The target was a bacterial protein containing a TrmB N-terminal domain, a type of domain found in transcription regulators. The sequence used may be only part of the protein.

Target sequence: MLKESLLQLGLDDKEASIYLASLELGPCAIQDIAKKSGIKRSTIYGIISDLKTRNLFTETVKGKKRLFIAASPETLGSLIERQRTLLEKILPELRGISNAELGKPKIRFYETLEEVRSVYSSTIEGTHKEILSIASYESGSLFLGREWIVNYIRKRVEKGIANRAIISNALSSSEITSSDATSLRQTKLLPSGKHFVTDIEIYGDKILIVSFEKEHWAVVIESQTISAMMKMVFSIMWDGLPDAN

The site combined helical residues, including E138, S141, L142, R146, S172 and E175, with loops bearing N169 to L171, G193 to V197, E213 and K214. The binder was a nanobody.

Starting sequence: QVQLQESGGGLVQAGGSLKLSCTASGLTSNTLELGWFRQIARKKREFVASIYWKNGITNYLDSVKGRFIISRDDAKNTLYLQMNSLKPEDTAVYYCAAFVREDDGGYGESKTYWGQGTQVTVSS

In silico complex, binder last:
């Protein structure tokens, strides 16, 4: 119980036994610790020497006797604080190793309706404040369901995440744009006679690509550089299109 | 070649009902959306209602929700607009429209086909 907890805090089996024994005894001779802990005196002397270098034991002299004193339990808090400080010092180097692996794009595939819905829900998680969309609302309504999309939009607005959308110029597109003000959204229409049956969502360092009709697949690409390029492509398209309103 | 022909317009008193029909020919599996627009003289055509062809999801202008019902009969290739609780401000020429894909993939050309319109007049 206490011994097992001390092992988890970084003491070995004998160190924990000696510390507990000495703590209970108070200032005492090595033979007293040996009797209480069941550990041989020759072994205790070496272990106490190590514990002294870690500030977990001290010794004093009273008359001709050498007395050994376990550090107060509060001193264990200082040991943990030193470990935390050490971690802080090495953490930038550890992150540098991890960032080398994160330089590779992460690509994930999704196939079922529920998987694709879950991916769309993930687009409103995180710290980004805007989602850029190239969308087909009629195709999205076919695959995701209208009620589901309405609820998704409501949740995005509740989280304060803005949307700029370039959409197909379908029959209902003008009615969709009429809700821009209440949906934290700005919408522009593709030129008349053009359409997509796919969806592209750009958010944070990620791109979601969905094919709604023939392939029924979604792909998420996580890459800072690819996302930045797609944001630039979106911006060029956006600036080249007239306002819907 | 998609061709659309409206019928069922006419004069009706405020609070009354009217049912418009649009007979379509040349519709294919590439039809994406069918709908109704209306136009008051010298103004832009205004969206009224539409239906996505494949799944039947309907869209309505807010001012007609609950009063107008769009429906279709696939066997007759006919689109309907049931208009209830009509108001004088519903007076317009009503047009049937079809939004059709003209490509074989997920990207390409599309076209909107229009009927010739039918007059609806709502008297106070």
């Amino acid at each position: 119980m206490l011994k097992e907890s001390l092992l988890q805090l970084g003491l070995d089996d004998k160190e924990a036994s000696i510390y507990l024994a000495s703590l209970e005894l108070g200032p005492c001779a090595i033979q007293d610790i040996a009797k209480k802990s069941g550990i041989k005196r020759s072994t205790i002397y070496g272990i106490i020497s190590d514990l002294k270098t870690r500030n977990l034991f001290t010794e004093t002299v009273k008359g001709k006797k050498r007395l050994f004193i376990a550090a107060s339990p509060e001193t264990l808090g200082s040991l943990i604080e030193r470990q935390r400080t050490l971690l802080e010092k090495i953490l930038p180097e550890l992150r540098g190793i991890s960032n080398a692996e994160l330089g590779k794009p992460k690509i994930r595939f999704y196939e079922t309706l529920e998987e694709v819905r879950s991916v769309y829900s993930s687009t409103i998680e995180g710290t980004h404040k805007e989602i850029l969309s190239i969308a087909s609302y009629e195709s999205g309504s076919l695959f995701l369901g209208r009620e589901w999309i309405v609820n998704y939009i409501r949740k995005r607005v509740e989280k304060g995440i803005a949307n700029r959308a370039i959409i197909s110029n379908a029959l209902s597109s003008s009615e969709i744009t009429s809700s821009d003000a209440t949906s934290l959204r700005q919408t522009k229409l593709l030129p008349s006679g053009k359409h997509f049956v796919t969806d592209i969502e750009i958010y944070g360092d990620k791109i979601l690509i969905v094919s709604f009709e023939k392939e029924h697949w979604a792909v998420v690409i996580e890459s800072q550089t690819i996302s930045a390029m797609m944001k630039m492509v979106f911006s060029i398209m956006w600036d080249g299109l007239p306002d819907a309103n | 070649q998609v061709q659309l022909q409206e019928s069922g317009g006419g004069l009706v008193q405020a609070g009354g009902s009217l049912k418009l029909s649009c007979t379509a020919s040349g519709l294919t599996s590439n039809t994406l959306e069918l709908g109704w627009f209306r136009q008051i003289a010298r103004k832009k055509r205004e969206f009224v209602a539409s239906i996505y062809w494949k799944n039947g999801i309907t869209n309505y202008l807010d001012s007609v929700k609950g009063r107008f019902i769009i429906s279709r009969d696939d066997a007759k290739n006919t689109l309907y607009l049931q208009m209830n609780s009509l108001k004088p401000e519903d007076t317009a020429v009503y047009y049937c429209a079809a939004f059709v894909r003209e490509d074989d993939g997920g990207y390409g050309e599309s076209k909107t086909y229009w009927g010739q319109g039918t007059q609806v007049t709502v008297s106070s």

Numbering is sequential along each chain, with no antibody scheme applied, and every residue cited above 124 belongs to the target. Each variant was made from the template, the best design up to that point. All structures and binding effects here were computed, and none was measured.

## Variant 1: E33K

Compared with the starting template, E33K was predicted to reduce affinity sharply. The binder's E33, in CDR1, had hydrogen-bonded to the backbone of target L171 and S172, and the lysine variant could not be placed reliably. A carboxylate accepts hydrogen bonds whereas lysine's amine donates them, a likely mismatch here.

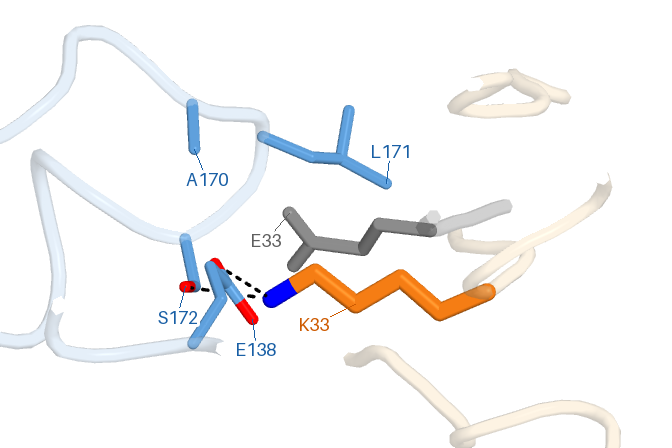
E33K beside target E138, A170, L171 and S172, with the old side chain gray, the new one orange and target residues blue. Dashes in these pictures mark polar contacts in a single prediction; the text goes by what most predictions agree on, which may be fewer bonds.

## Variant 2: G106M

The predicted effect of G106M was neither stronger nor weaker binding. This CDR3 position lost its backbone hydrogen bond to target V197, and neighboring Y107 left target F196. Those contacts appeared dispensable, but methionine found no stable partner, and the template stayed.

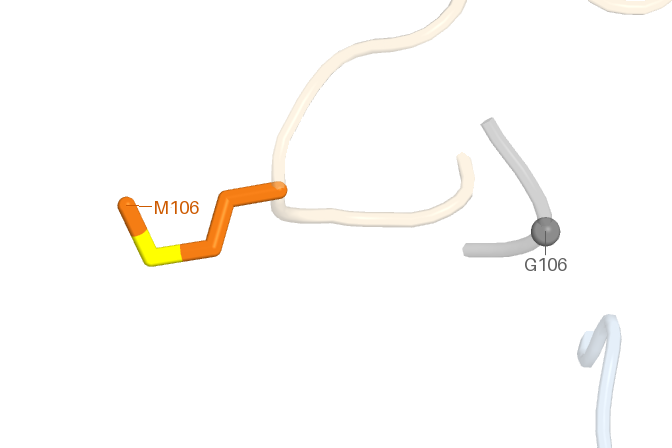
G106M, with the old binder superposed on the new pose and no target residue near enough to draw.

## Variant 3: F99Y/G105Y

With F99Y/G105Y in CDR3, binding would be expected to improve. Y99 kept phenylalanine's contacts with target A170 and L171, and added N169 and a hydrogen bond to H195. Y105 made no lasting contact, and binder K54, Y107 and S110 each lost some packing. The new hydroxyl at 99 was the likelier benefit, although neither mutation was tested alone. This became the template.

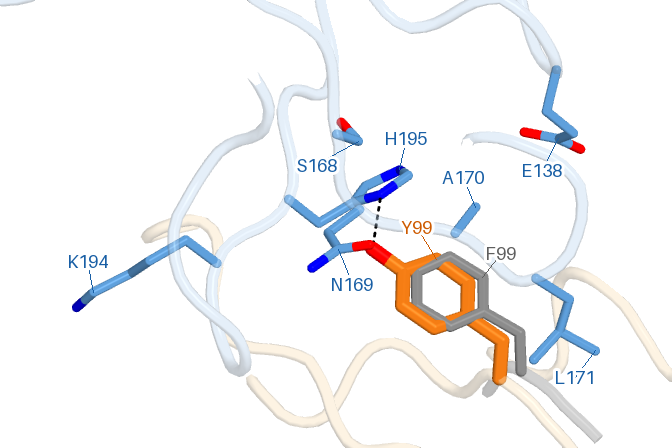
F99Y among target N169, A170, L171 and H195.

## Variant 4: E33R/Y99H

E33R/Y99H was predicted to lower affinity far below the template's, and no dependable pose emerged. Arginine again put a positive charge in place of the acceptor facing target L171 and S172, while histidine shortened the side chain that had reached H195. The charge reversal could have sufficed, given E33K, so histidine's share remained unknown.

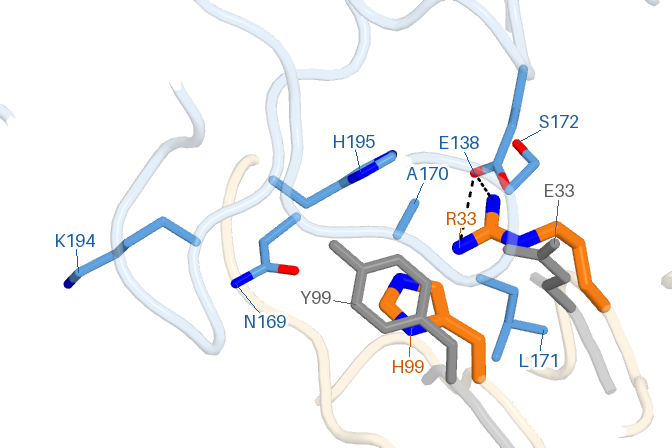
E33R/Y99H near target A170, L171, S172 and H195.

## Variant 5: I57F/G108S

The expected effect of I57F/G108S on binding was negligible. In CDR2, F57 lay against target R146 as well as S141, and binder K54 regained target L142, with no evident benefit. In CDR3, S108 kept the backbone hydrogen bond to target H195, which evidently did not require glycine. Neither mutation was retained.

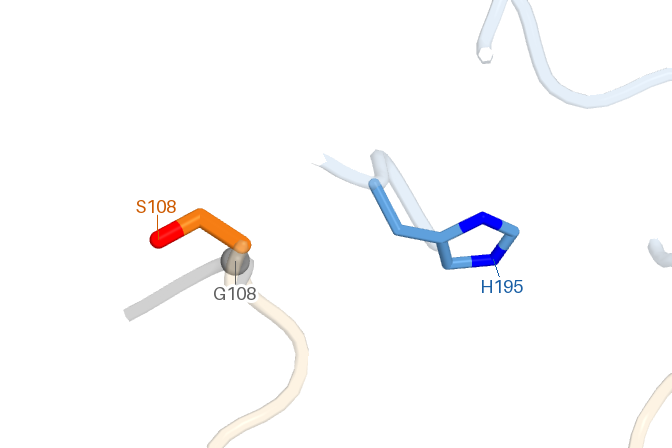
G108S beside target H195.

## Variant 6: A97V/S110D

A97V/S110D in CDR3 would be expected to compromise binding severely, and the modelled complex was unreliable. Binder A97 had touched target L171, while S110 had hydrogen-bonded to the backbone of G193 and K194. Valine may have crowded the leucine, or aspartate may have fitted poorly against that backbone; the pair could not be disentangled.

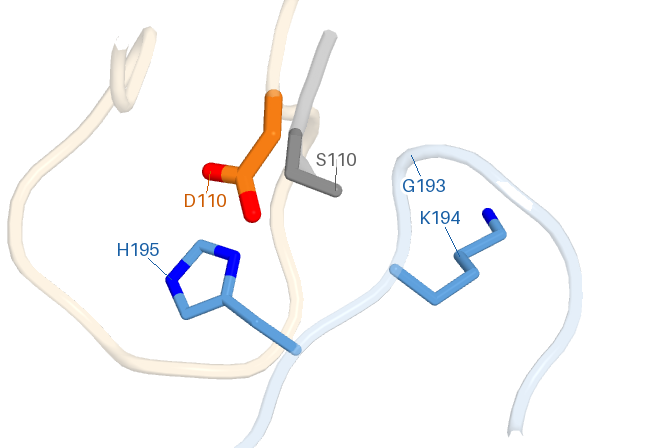
S110D near target G193, K194 and H195.

## Variant 7: T58H

T58H was predicted to preserve the template's affinity. This CDR2 residue hydrogen-bonded to target R146 through its backbone both before and after, which plausibly made the side chain unimportant. The template was unchanged.

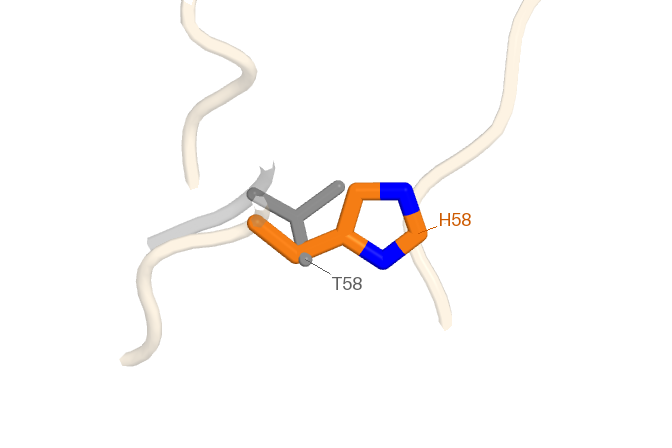
T58H, with no target residue close enough to be shown.

## Variant 8: Y52N/S110V

The computed effect of Y52N/S110V was much weaker binding, with no trustworthy pose. Asparagine removed the CDR2 ring that had rested on target E138 and S141. Valine replaced the small, polar serine beside target G193 and K194 with a branched, nonpolar group. Either could have been responsible.

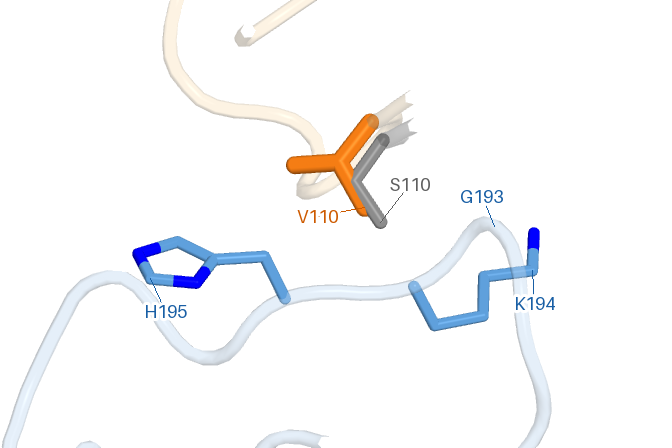
S110V next to target G193, K194 and H195.

## Variant 9: R101Y/S110E

With R101Y/S110E, modelled binding was badly impaired, and again the binder's position was uncertain. In CDR3, R101 had touched target V197 and formed a salt bridge with E213, which tyrosine cannot make. Every replacement of S110 had now accompanied a large predicted loss, hinting that serine suited the target backbone there, but each had come with another mutation.

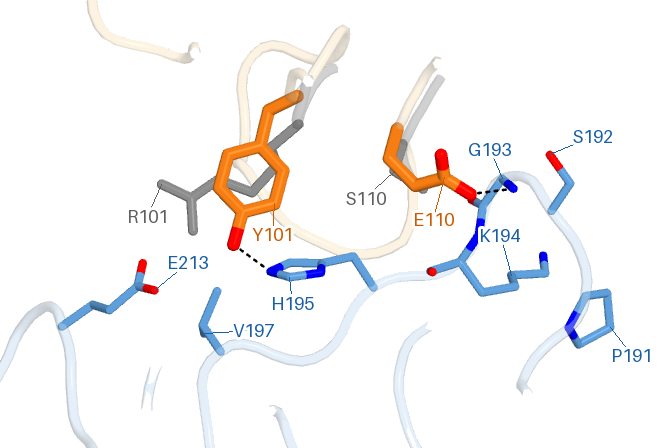
R101Y/S110E near target G193, K194, H195, V197 and E213.

## Variant 10: I57D

I57D was predicted to enhance affinity over the template. Where isoleucine had simply leaned on target S141, aspartate hydrogen-bonded to it and lay against positively charged R146. Binder K54 also regained target L142. F57 had reached R146 and restored that K54 contact without a gain, so the hydrogen bond and complementary charge were the likely advantage. This became the template.

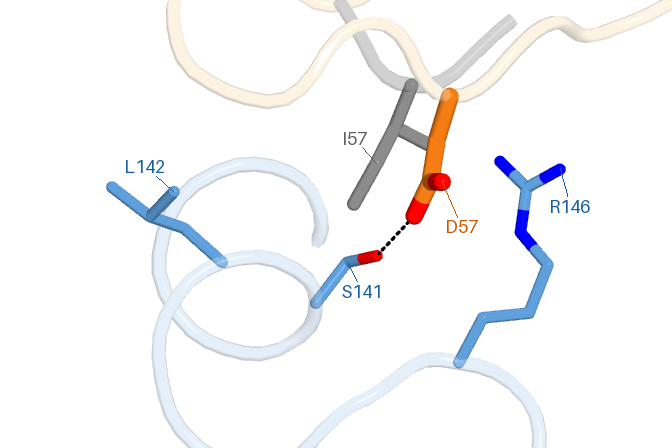
I57D beside target S141, L142 and R146.

## Variant 11: Y105Q/E109D

Y105Q/E109D in CDR3 was expected to leave binding about as strong as before. The shorter D109 kept the salt bridge with target K194, suggesting that either acid would serve. Y105 had by now settled against target K214, and glutamine gave up that contact at no apparent cost. The template stayed.

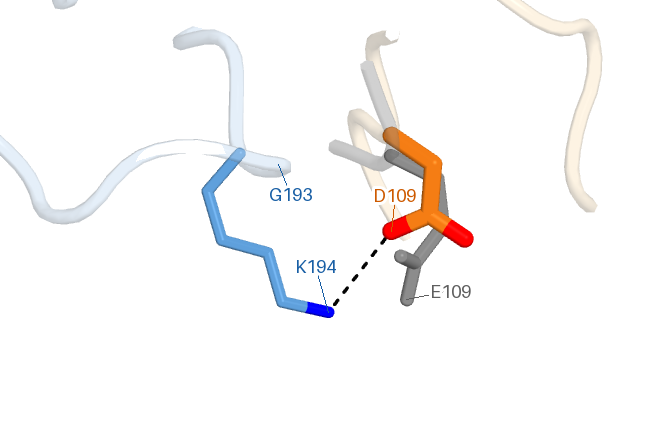
E109D near target G193 and K194.

## Variant 12: Y99R/Y105D

Y99R/Y105D would be expected to weaken binding. R99 still touched target A170 and L171 and gained a salt bridge to E138, but lost N169 and H195. D105 only grazed target K214, while binder Y52 lost target S141 and S110 lost its bond to the K194 backbone. Since position 105 had tolerated glutamine, the likelier explanation was that the salt bridge could not replace Y99's contacts.

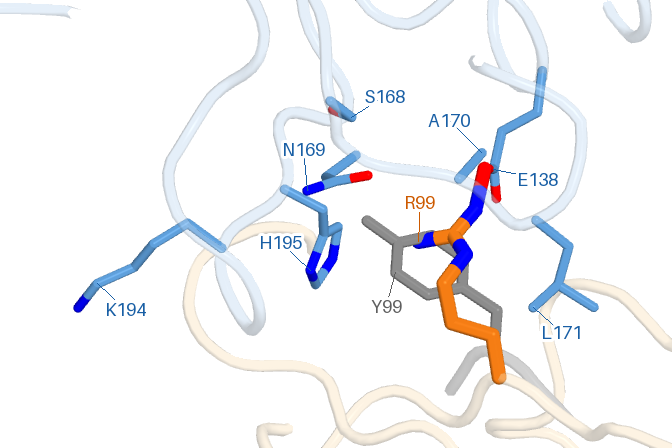
Y99R among target E138, N169, A170, L171 and H195.

## Variant 13: Y52N/G108S

Y52N/G108S was predicted to cut affinity steeply. N52 lost target S141 and scarcely reached E138, whereas S108 kept its backbone bond to H195. G108S had seemed harmless in variant 5, which pointed to the missing tyrosine ring as the cause.

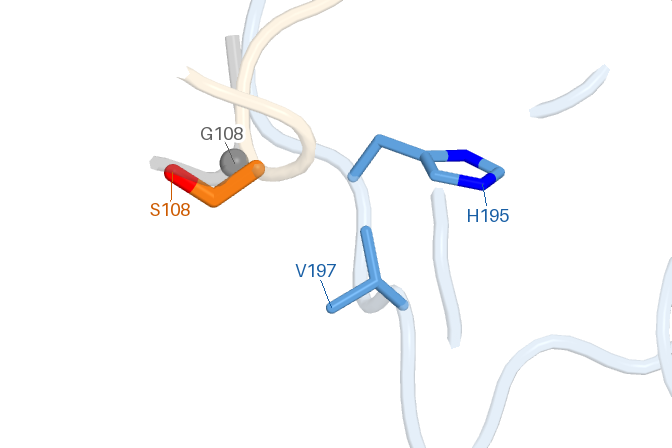
G108S near target H195 and V197.

## Variant 14: G35D/T112S

The predicted effect of G35D/T112S was far weaker binding. Both positions, in CDR1 and CDR3 respectively, had only brushed target L171; now both contacted it, as did binder W114. However, binder E33 and F47 lost their packing against L171, and N59 lost its packing against S172. Aspartate probably disturbed the leucine's seat by adding bulk and charge beside a nonpolar side chain, though it was not tested alone.

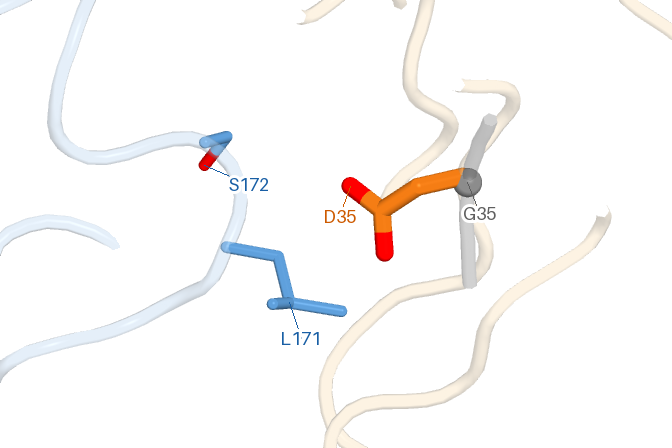
G35D beside target L171 and S172.

## Variant 15: T58H

On the template now carrying D57, T58H left modelled binding essentially untouched. As before, the backbone hydrogen bond to target R146 persisted and histidine added no contact, so the mutation was not adopted.

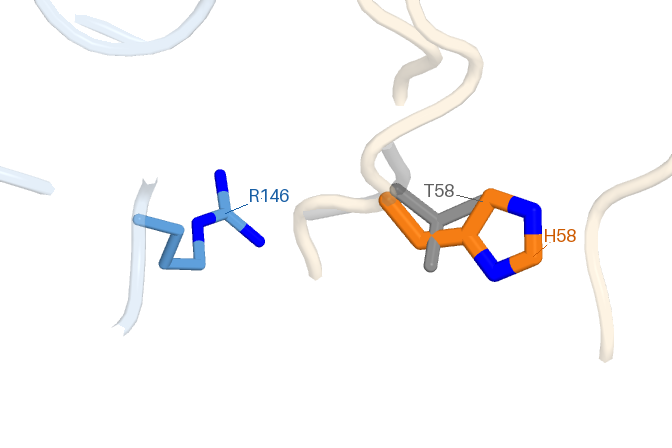
T58H beside target R146.

## Variant 16: T58H/R101L

T58H/R101L was predicted to raise affinity above the template's. H58 kept its backbone bond to target R146, while L101 exchanged the salt bridge with E213 for packing against H195. T58H alone had been neutral on this template, so the gain most likely came from leucine. An exposed salt bridge competes with water and can be worth less than a snug nonpolar contact. Both mutations entered the template.

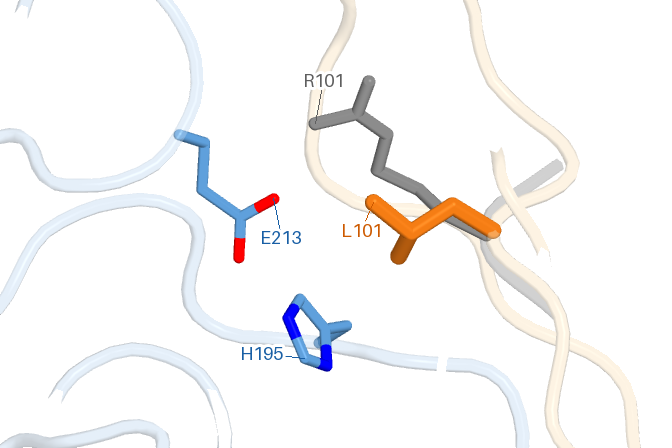
R101L near target H195 and E213.

## Variant 17: Y105E

The expected effect of Y105E was little change in binding. Tyrosine had rested against target K214, and glutamate formed no persistent contact despite its opposite charge. As with glutamine, this suggested that position 105 contributed little, and the template stayed.

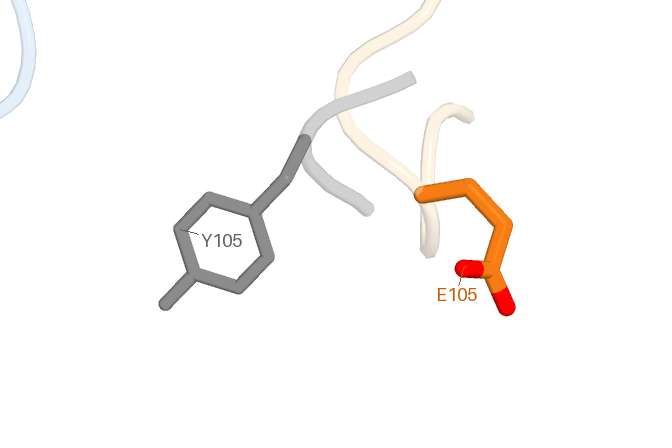
Y105E, with the old binder overlaid on the new pose and no target residue within drawing range.

## What the predictions favored

The best design was variant 16, carrying I57D/T58H/F99Y/R101L/G105Y. It was predicted to bind far better than the starting nanobody, with a confidently modelled interface.

Final sequence: QVQLQESGGGLVQAGGSLKLSCTASGLTSNTLELGWFRQIARKKREFVASIYWKNGDHNYLDSVKGRFIISRDDAKNTLYLQMNSLKPEDTAVYYCAAYVLEDDYGYGESKTYWGQGTQVTVSS

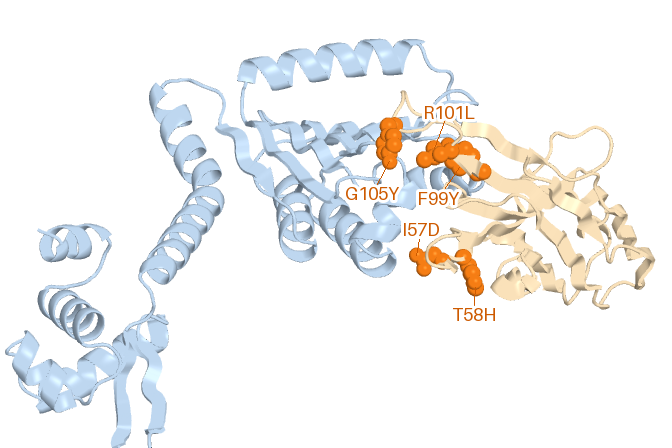
The final complex, with the target pale blue, the binder pale orange and the mutated side chains as orange spheres.

The predictions favored enclosing target L171 with binder F37, F47, A97 and Y99, while E33 hydrogen-bonded to the adjacent backbone. Along the target helix, they favored an aromatic ring at binder 52 against E138 and S141, and aspartate at 57, which in the final model bonded to S141 and formed a salt bridge with R146.

Target H195 was best served by tyrosine at binder 99 and leucine at 101. The backbone of binder 108 and 110 paired with the same target loop, and either acid at 109 met K194. Binder positions 58, 105 and 106 appeared permissive.

The models argued most directly against a positive charge at binder 33. On evidence from paired mutations, they also disfavored shrinking Y52, putting arginine at 99, replacing S110, and crowding target L171 from binder positions 35 or 97.